# Substitutions in a nanobody against a Uma2 family endonuclease

The target, a Uma2 family endonuclease from a Gemmatimonadaceae bacterium, or possibly one domain of it: MAMPAPTTWTRDHVLDLMEHSPTHWPRYELVDGELLVTPAPRLAHQHAHSVLLGLIIGYVNAHRIGLAMSAPGDISLDGKSLLQPDIFVVPWISGRRPRDWEDVKSLLLVVEVLSPSTRQLDRGLRKRFYQRHGVPEFWTVDLDSQIVERSRPVDRSPEVVRDEILWQPEASIPALRIDLRALFLEVLGPDSPDSAQ

The starting nanobody: QVQLVESGGGLVQAGASLRLSCAASGSISTYTLIIMGWYRQAPGKQRELVAAIISRSGSTNYADSVKGRFTISRDRAKNMVYLQMNSLKPEDTAVYYCNFLMWNEFQVGDSWGQGTQVTVSS

Structure prediction before any mutation:
Amino acid sequence: MAMPAPTTWTRDHVLDLMEHSPTHWPRYELVDGELLVTPAPRLAHQHAHSVLLGLIIGYVNAHRIGLAMSAPGDISLDGKSLLQPDIFVVPWISGRRPRDWEDVKSLLLVVEVLSPSTRQLDRGLRKRFYQRHGVPEFWTVDLDSQIVERSRPVDRSPEVVRDEILWQPEASIPALRIDLRALFLEVLGPDSPDSAQ
Amino acid sequence: QVQLVESGGGLVQAGASLRLSCAASGSISTYTLIIMGWYRQAPGKQRELVAAIISRSGSTNYADSVKGRFTISRDRAKNMVYLQMNSLKPEDTAVYYCNFLMWNEFQVGDSWGQGTQVTVSS
């Protein structure tokens, strides 16, 4: 085993940072003792986020799958981490919604909308965390490359999707179909660059 | 661009003390939040965090191997971070690097110094 023992930040350290932040940004996450700091998103990021969230909420509600939400939230999965995914779906527990964040023990889907400022190390940490904790679907939406990378717990490398992505959390219901070409066209426009600042 | 310069390293006997200093210069005022830290790397080993301090609050984080012996402190006005190293042991021998992780609402910066050698002889 070649995993380094991380010099660990704790939830209390992250809470201290949050208390001293003047706004809701940057976003702080704690993954395997590593502090991740994400700056405020650009307009294209927020537009893609809003479109995807709406589609996922509509599907989840129509089929009574669970709760589709966006950050902020107190997502831990291991009692030590603090994650703030852009979009996530919480399953119901025995047909009932969780009462509070402490009851959120699993996620059905996590979607991250990437910006040019997103660090490659942070991408890997989040992917490995969600895969290790058995999240069936982890998506990263790359606006620069106009692709979605899909990772499942057993995947050694992500599946790259360009035109359409299907999400079917239960075999007995129809899949949610998301037209990625239409998404990217709407949020980026024809031939419009998504500039990093 | 923020530049970091470490000083205060050297060769000392086991049990001795050293104080490392790190000065930041450049466009540091662009950022509103800073974590100032000291890392070390011994030959053939991975770089590891020794101590860090959240500049605004003064909250600290120490590696277990240095707790009680090392103290991190900062001077916010001068953009300086210090590492007081007491009761030095041969296993503390390493190159010590200063790091500032800096951010505001819109951007994150991560700057490293060039390092200063600390050698502790038995």
């Amino acid at each position: 085993m070649a995993m380094p023992a991380p010099t660990t930040w704790t939830r209390d350290h992250v809470l201290d940072l949050m208390e001293h932040s003047p706004t809701h940004w940057p976003r702080y996450e704690l993954v395997d003792g590593e502090l991740l700091v994400t700056p405020a998103p650009r307009l294209a990021h927020q537009h893609a986020h809003s479109v995807l969230l709406g589609l996922i909420i509509g599907y989840v509600n129509a089929h009574r799958i669970g709760l589709a939400m966006s950050a902020p939230g107190d997502i831990s999965l291991d009692g030590k981490s603090l994650l703030q995914p852009d979009i996530f779906v919480v399953p119901w527990i025995s047909g009932r919604r969780p009462r509070d964040w402490e009851d959120v023990k699993s996620l059905l889907l996590v979607v991250e909308v990437l910006s040019p400022s997103t660090r490659q190390l942070d991408r890997g940490l989040r992917k490995r965390f969600y895969q290790r904790h058995g999240v069936p679907e982890f998506w990263t939406v790359d606006l620069d490359s106009q692709i979605v990378e899909r990772s499942r717990p057993v995947d050694r490398s992500p599946e790259v999707v360009r035109d359409e992505i299907l999400w079917q959390p239960e075999a007995s219901i129809p899949a949610l179909r998301i037209d990625l070409r239409a998404l990217f066209l709407e949020v980026l426009g024809p031939d419009s660059p998504d500039s990093a600042q | 661009q923020v530049q970091l310069v470490e000083s205060g390293g050297g060769l000392v006997q086991a049990g001795a003390s050293l104080r490392l200093s790190c000065a930041a210069s450049g466009s540091i005022s662009t950022y509103t939040l800073i974590i100032m830290g000291w890392y070390r790397q011994a030959p053939g080993k991975q770089r590891e965090l020794v101590a860090a301090i959240i500049s605004r609050s003064g909250s600290t984080n120490y590696a277990d191997s240095v707790k009680g012996r090392f103290t991190i402190s900062r001077d916010r006005a001068k953009n300086m971070v210090y590492l007081q190293m007491n009761s030095l042991k041969p296993e503390d021998t390493a190159v010590y690097y200063c790091n500032f992780l800096m951010w505001n609402e819109f951007q994150v910066g991560d700057s490293w110094g060039q390092g200063t050698q600390v050698t502790v002889s038995s």

The site spans the target's loop around Trp9, a helix carrying Asp16, Leu17 and His20, strand residues including Tyr28 and Val37, and loops around Trp25 and Ala40. The nanobody meets the Trp9 loop and helix mainly with CDR2, and the rest with CDR3. Numbering is sequential along each chain.

All structures and binding changes here are computed, not measured. Each variant is made from, and compared with, the baseline: the best design so far.

## p.Leu33Phe

Leu33, in CDR1, only grazes the target's His20, Ser21 and Tyr28. With phenylalanine, predicted binding is about the same. The ring rests against His20, apparently adding little, and the baseline keeps leucine.

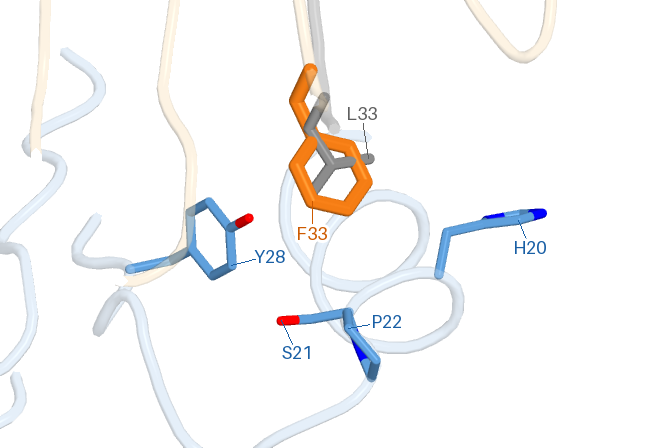
p.Leu33Phe near target His20, Ser21, Pro22 and Tyr28, with the old side chain gray, the new one orange and target residues blue. The close-ups each come from a single predicted structure, whose polar contacts are dashed; the description keeps to bonds found in a majority of the models.

## p.Arg56Tyr

Arg56, in CDR2, lies against the target's His20 and hydrogen-bonds to its backbone. The tyrosine variant is more likely to bind, by the model, and becomes the baseline. Tyr56 keeps the His20 contact and bonds to the target's Asp16 backbone, while binder Ser57 loses its bond to Asp16. Tyrosine may simply fit this helix face better.

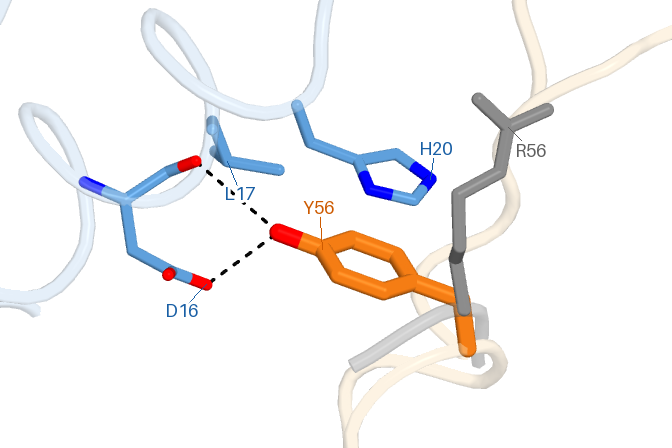
p.Arg56Tyr beside target Asp16, Leu17 and His20.

## p.Asn61Gly/p.Asp110Val

Asn61, in CDR2, touches the target's Thr8 and Trp9 and bonds to the Thr8 backbone. Asp110, in CDR3, has no consistent contact. Computed binding drops sharply, and the pair is discarded. The model cannot place this variant with confidence. Losing the side chain beside Trp9 could be responsible, but neither substitution is tested alone.

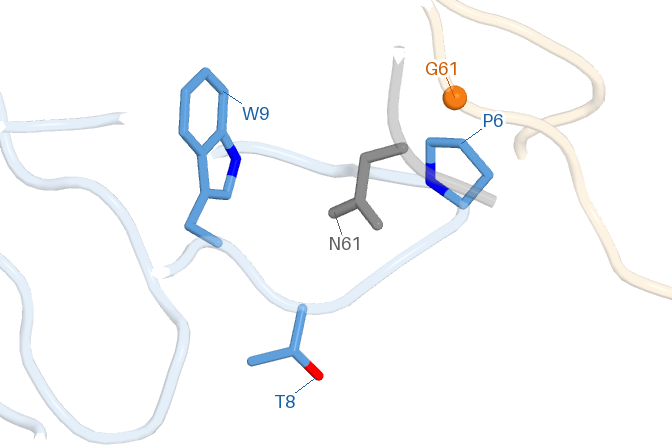
p.Asn61Gly with target Pro6, Thr8 and Trp9.

## p.Glu105Ser

Glu105, in CDR3, leans on the target's Trp25 and forms a backbone-to-backbone hydrogen bond with Ala40. Predicted binding is much weaker with serine, so glutamate stays. No reliable pose emerges. Serine could make the same backbone bond, which suggests that the longer side chain matters.

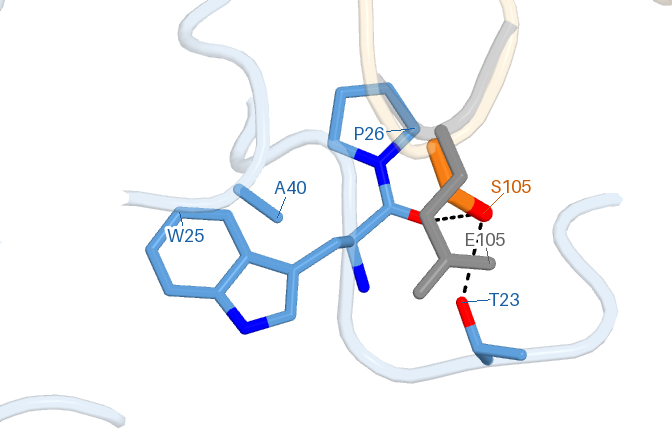
p.Glu105Ser among target Thr23, Trp25, Pro26 and Ala40.

## p.Leu33Arg/p.Asn61Leu

Leu33 sits by the target's His20, and Asn61 holds Thr8 and Trp9. Computed binding goes up, and both substitutions enter the baseline.

Arg33 bonds to the His20 backbone, while Leu61 trades its hydrogen bond for contact along the target's Pro6 through Trp9, a plausible home for a nonpolar side chain. Binder Glu105 also gains a bond to target Thr23, and binder Asp110 meets target Arg119. The credit cannot be divided between the substitutions.

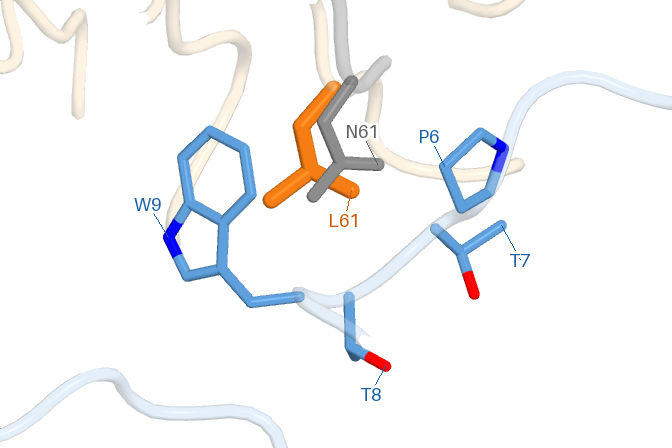
p.Asn61Leu along target Pro6, Thr7, Thr8 and Trp9.

## p.Tyr56Arg

Tyr56 now bonds to the target's Asp16 and covers Leu17 and His20. Restoring arginine makes the nanobody less likely to bind, by the model, and tyrosine is retained. Arg56 finds no lasting contact, although binder Ser57 regains its Asp16 bond. A nearby acid is evidently not enough to make arginine useful.

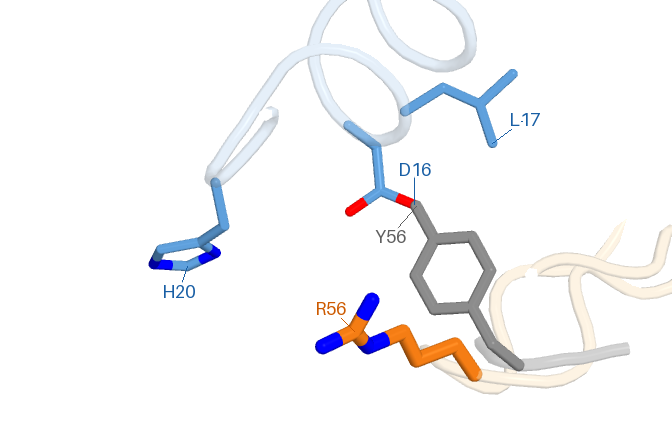
p.Tyr56Arg beside target Asp16, Leu17 and His20.

## p.Leu101Arg

Leu101, in CDR3, brushes the target's Leu35, Val37 and Arg119. With arginine, predicted binding is stronger, giving a new baseline. Arg101 reaches the Leu35 backbone with a hydrogen bond. That bond may outweigh both the positive charge of nearby Arg119 and the loss of the contacts that binder Glu105 and Asp110 had gained.

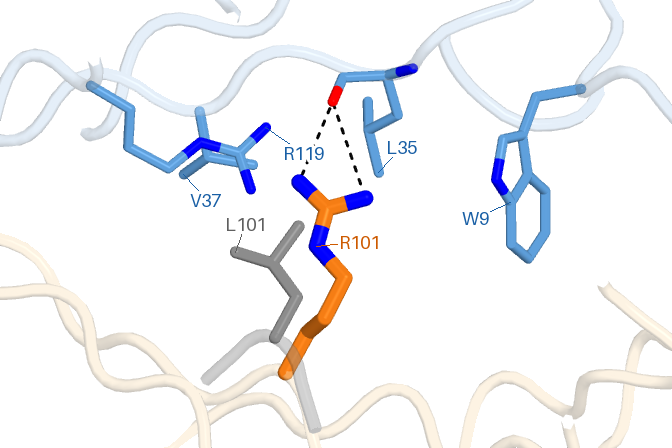
p.Leu101Arg with target Trp9, Leu35, Val37 and Arg119.

## p.Ser59Thr

Ser59, in CDR2, makes only glancing contact with the target's His13. Threonine leaves computed binding essentially level and is not adopted. Its contact is just as faint, so the extra methyl group probably has little to do.

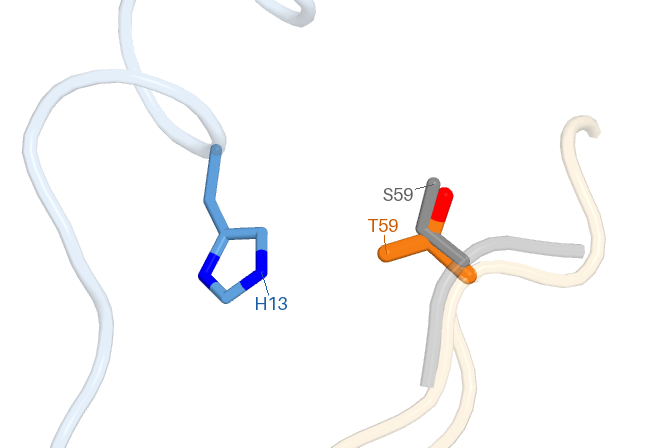
p.Ser59Thr near target His13.

## p.Ser57Gly

Ser57, in CDR2, lies at the fringe of the target's Asp16. The glycine variant is far less likely to bind, by the model, and is set aside. Gly57 has no stable contact, binder Tyr56 loses its hold on target Asp16 and His20, and binder Ala52 leaves target Trp9. Glycine's flexibility may unsettle the loop that positions them.

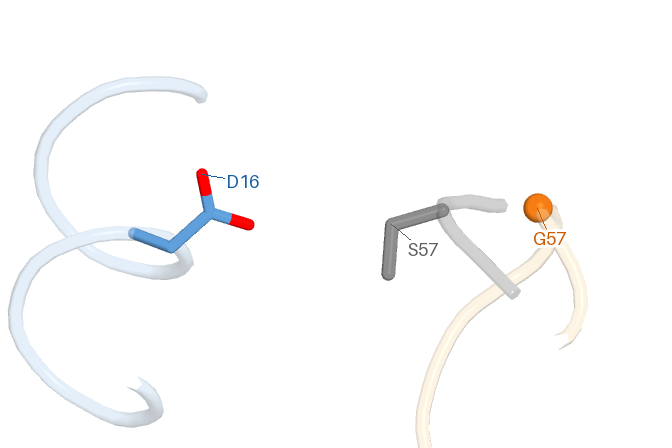
p.Ser57Gly near target Asp16.

## p.Arg33Asp/p.Leu61Asn

Arg33 bonds to the target's His20 backbone, and Leu61 lines Thr7, Thr8 and Trp9. Predicted binding hardly moves, so the baseline stands. Asp33 only skims His20 and Tyr28, and binder Tyr56 loses a bond to target Asp16. Asn61 touches the same residues as leucine and adds hydrogen bonding to Thr8, which may offset those losses.

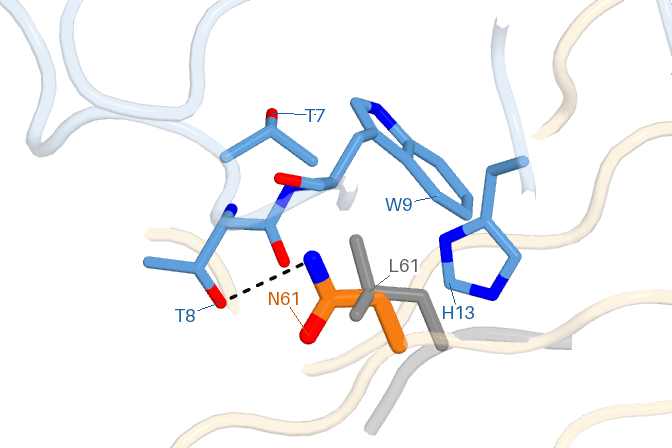
p.Leu61Asn with target Thr7, Thr8, Trp9 and His13.

## p.Ser57Asp/p.Val108Gly

Ser57 is just within reach of the target's Asp16, while Val108, in CDR3, rests on Pro39. Computed binding falls steeply, and neither substitution is kept. The model finds no convincing arrangement for the complex. An acid beside Asp16, a lost nonpolar contact with Pro39, or both could be the cause.

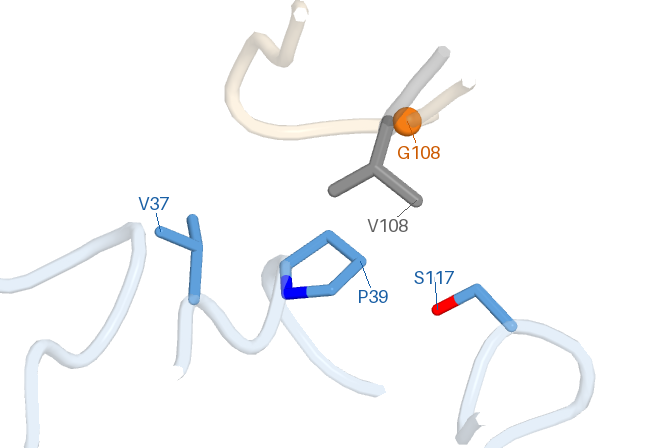
p.Val108Gly, laid onto the baseline's pose, with target Val37, Pro39 and Ser117.

## p.Thr60Asp

Thr60, in CDR2, scarcely meets the target's His13. Aspartate makes predicted binding much weaker, and threonine remains. Asp60 makes no persistent contact. Binder Leu61 gains target His13, but binder Ala52 loses target Trp9 and binder Tyr56 loses contacts on the helix. The effect looks indirect, perhaps a shift in CDR2.

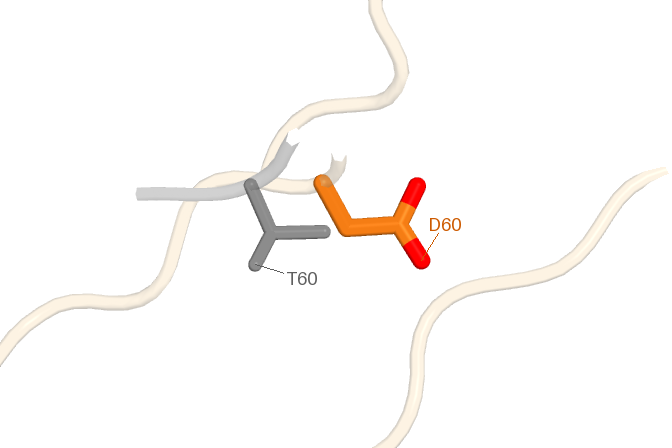
p.Thr60Asp, with no target residue close enough to draw.

## p.Asn104Val

Asn104, in CDR3, lightly touches the target's Pro26. With valine the nanobody is much less likely to bind, by the model, and the baseline is unchanged. Val104 has no regular partner, and binder Leu61 gains target His13. These contacts do not explain the drop, though asparagine can adopt backbone shapes that branched valine resists.

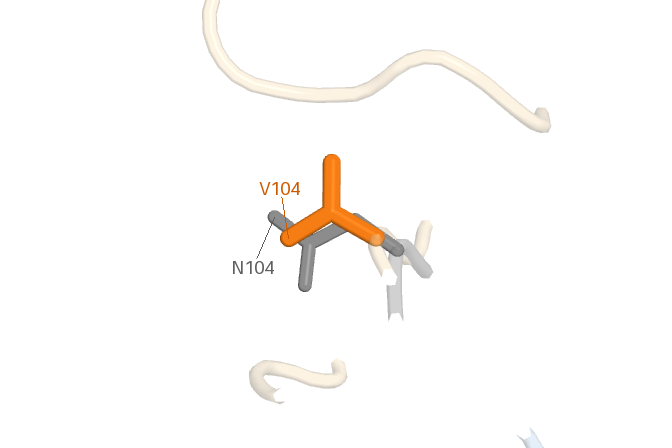
p.Asn104Val, with no target residue near enough to show.

## p.Gln107Met

Gln107, in CDR3, sits at the edge of the target's Pro39. Computed binding is about the same with methionine, which is not carried forward. Met107 is equally peripheral, so its greasier side chain probably finds little to bury.

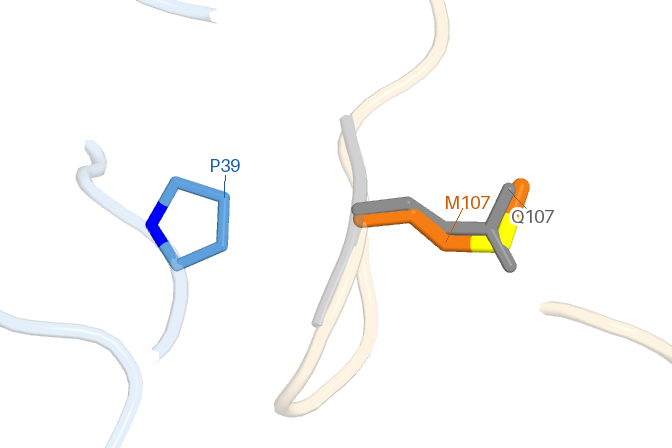
p.Gln107Met near target Pro39.

## p.Tyr56Glu

Tyr56 hydrogen-bonds to the target's Asp16, including its backbone, and lies over Leu17 and His20. The glutamate variant is about as likely to bind, by the model, and tyrosine stays. Glu56 retains the His20 contact, binder Ser57 bonds to Asp16, and binder Ile54 and Leu61 reach target His13. These gains may compensate, so a ring appears optional here.

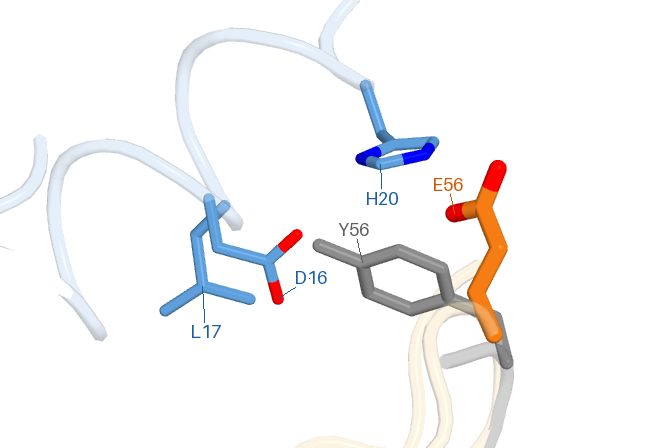
p.Tyr56Glu beside target Asp16, Leu17 and His20.

## p.Trp103Arg

Trp103, in CDR3, nestles against the target's Pro26, Tyr28 and Val37 and hydrogen-bonds to Tyr28. Computed binding goes far down, and arginine is rejected. The variant's placement becomes uncertain. A flexible, charged side chain is probably a poor replacement for a broad ring on this largely nonpolar patch.

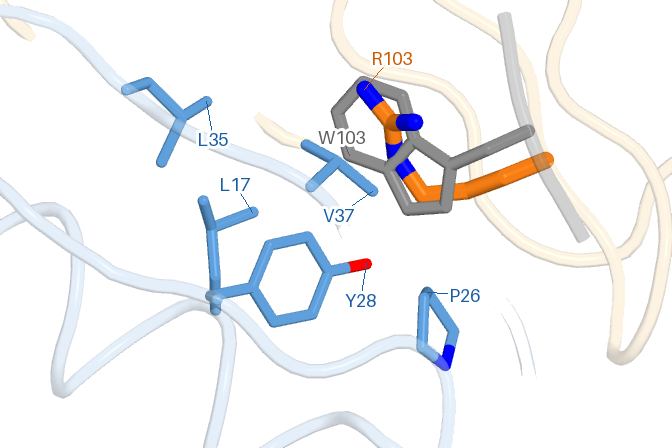
p.Trp103Arg among target Leu17, Pro26, Tyr28, Leu35 and Val37.

## The best design

The best design carries p.Leu33Arg/p.Arg56Tyr/p.Asn61Leu/p.Leu101Arg. Its predicted binding is far stronger than that of the starting nanobody, and its interface is modelled with confidence.

Its sequence: QVQLVESGGGLVQAGASLRLSCAASGSISTYTRIIMGWYRQAPGKQRELVAAIISYSGSTLYADSVKGRFTISRDRAKNMVYLQMNSLKPEDTAVYYCNFRMWNEFQVGDSWGQGTQVTVSS

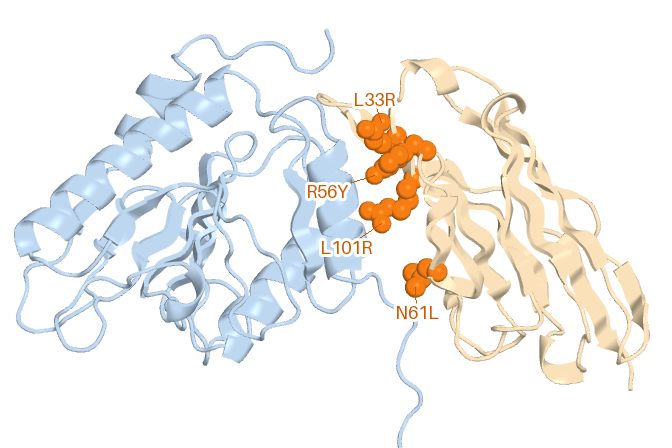
The final complex, with the target pale blue, the binder pale orange and side chains that differ from the start as orange spheres.

## What this target wants

The predictions favor a CDR3 with tryptophan at 103 for the target's Pro26, Tyr28 and Val37, and glutamate at 105 along Thr23 and Trp25. They also favor arginine at 101, reaching the target's Leu35 backbone. Binder Phe106 and Val108 add nonpolar contact with target Ala40 and Pro39, though neither is tested alone.

Across the site, binder Ile35, Ala52, Ile54 and Leu61 surround the target's Trp9. Position 61 accommodates leucine or asparagine, each tested alongside a change at the apparently tolerant position 33. At 56, facing the target's helix, tyrosine and glutamate fare similarly, and arginine fares worse than tyrosine.

The model disfavors arginine at 103 and serine at 105, and both pairs that introduce glycine do badly. It also argues against glycine at 57, aspartate at 60 and valine at 104. The binder's Ser57, Thr60 and Asn104 hardly touch the target, yet they seem worth keeping, perhaps because they shape the loops that do.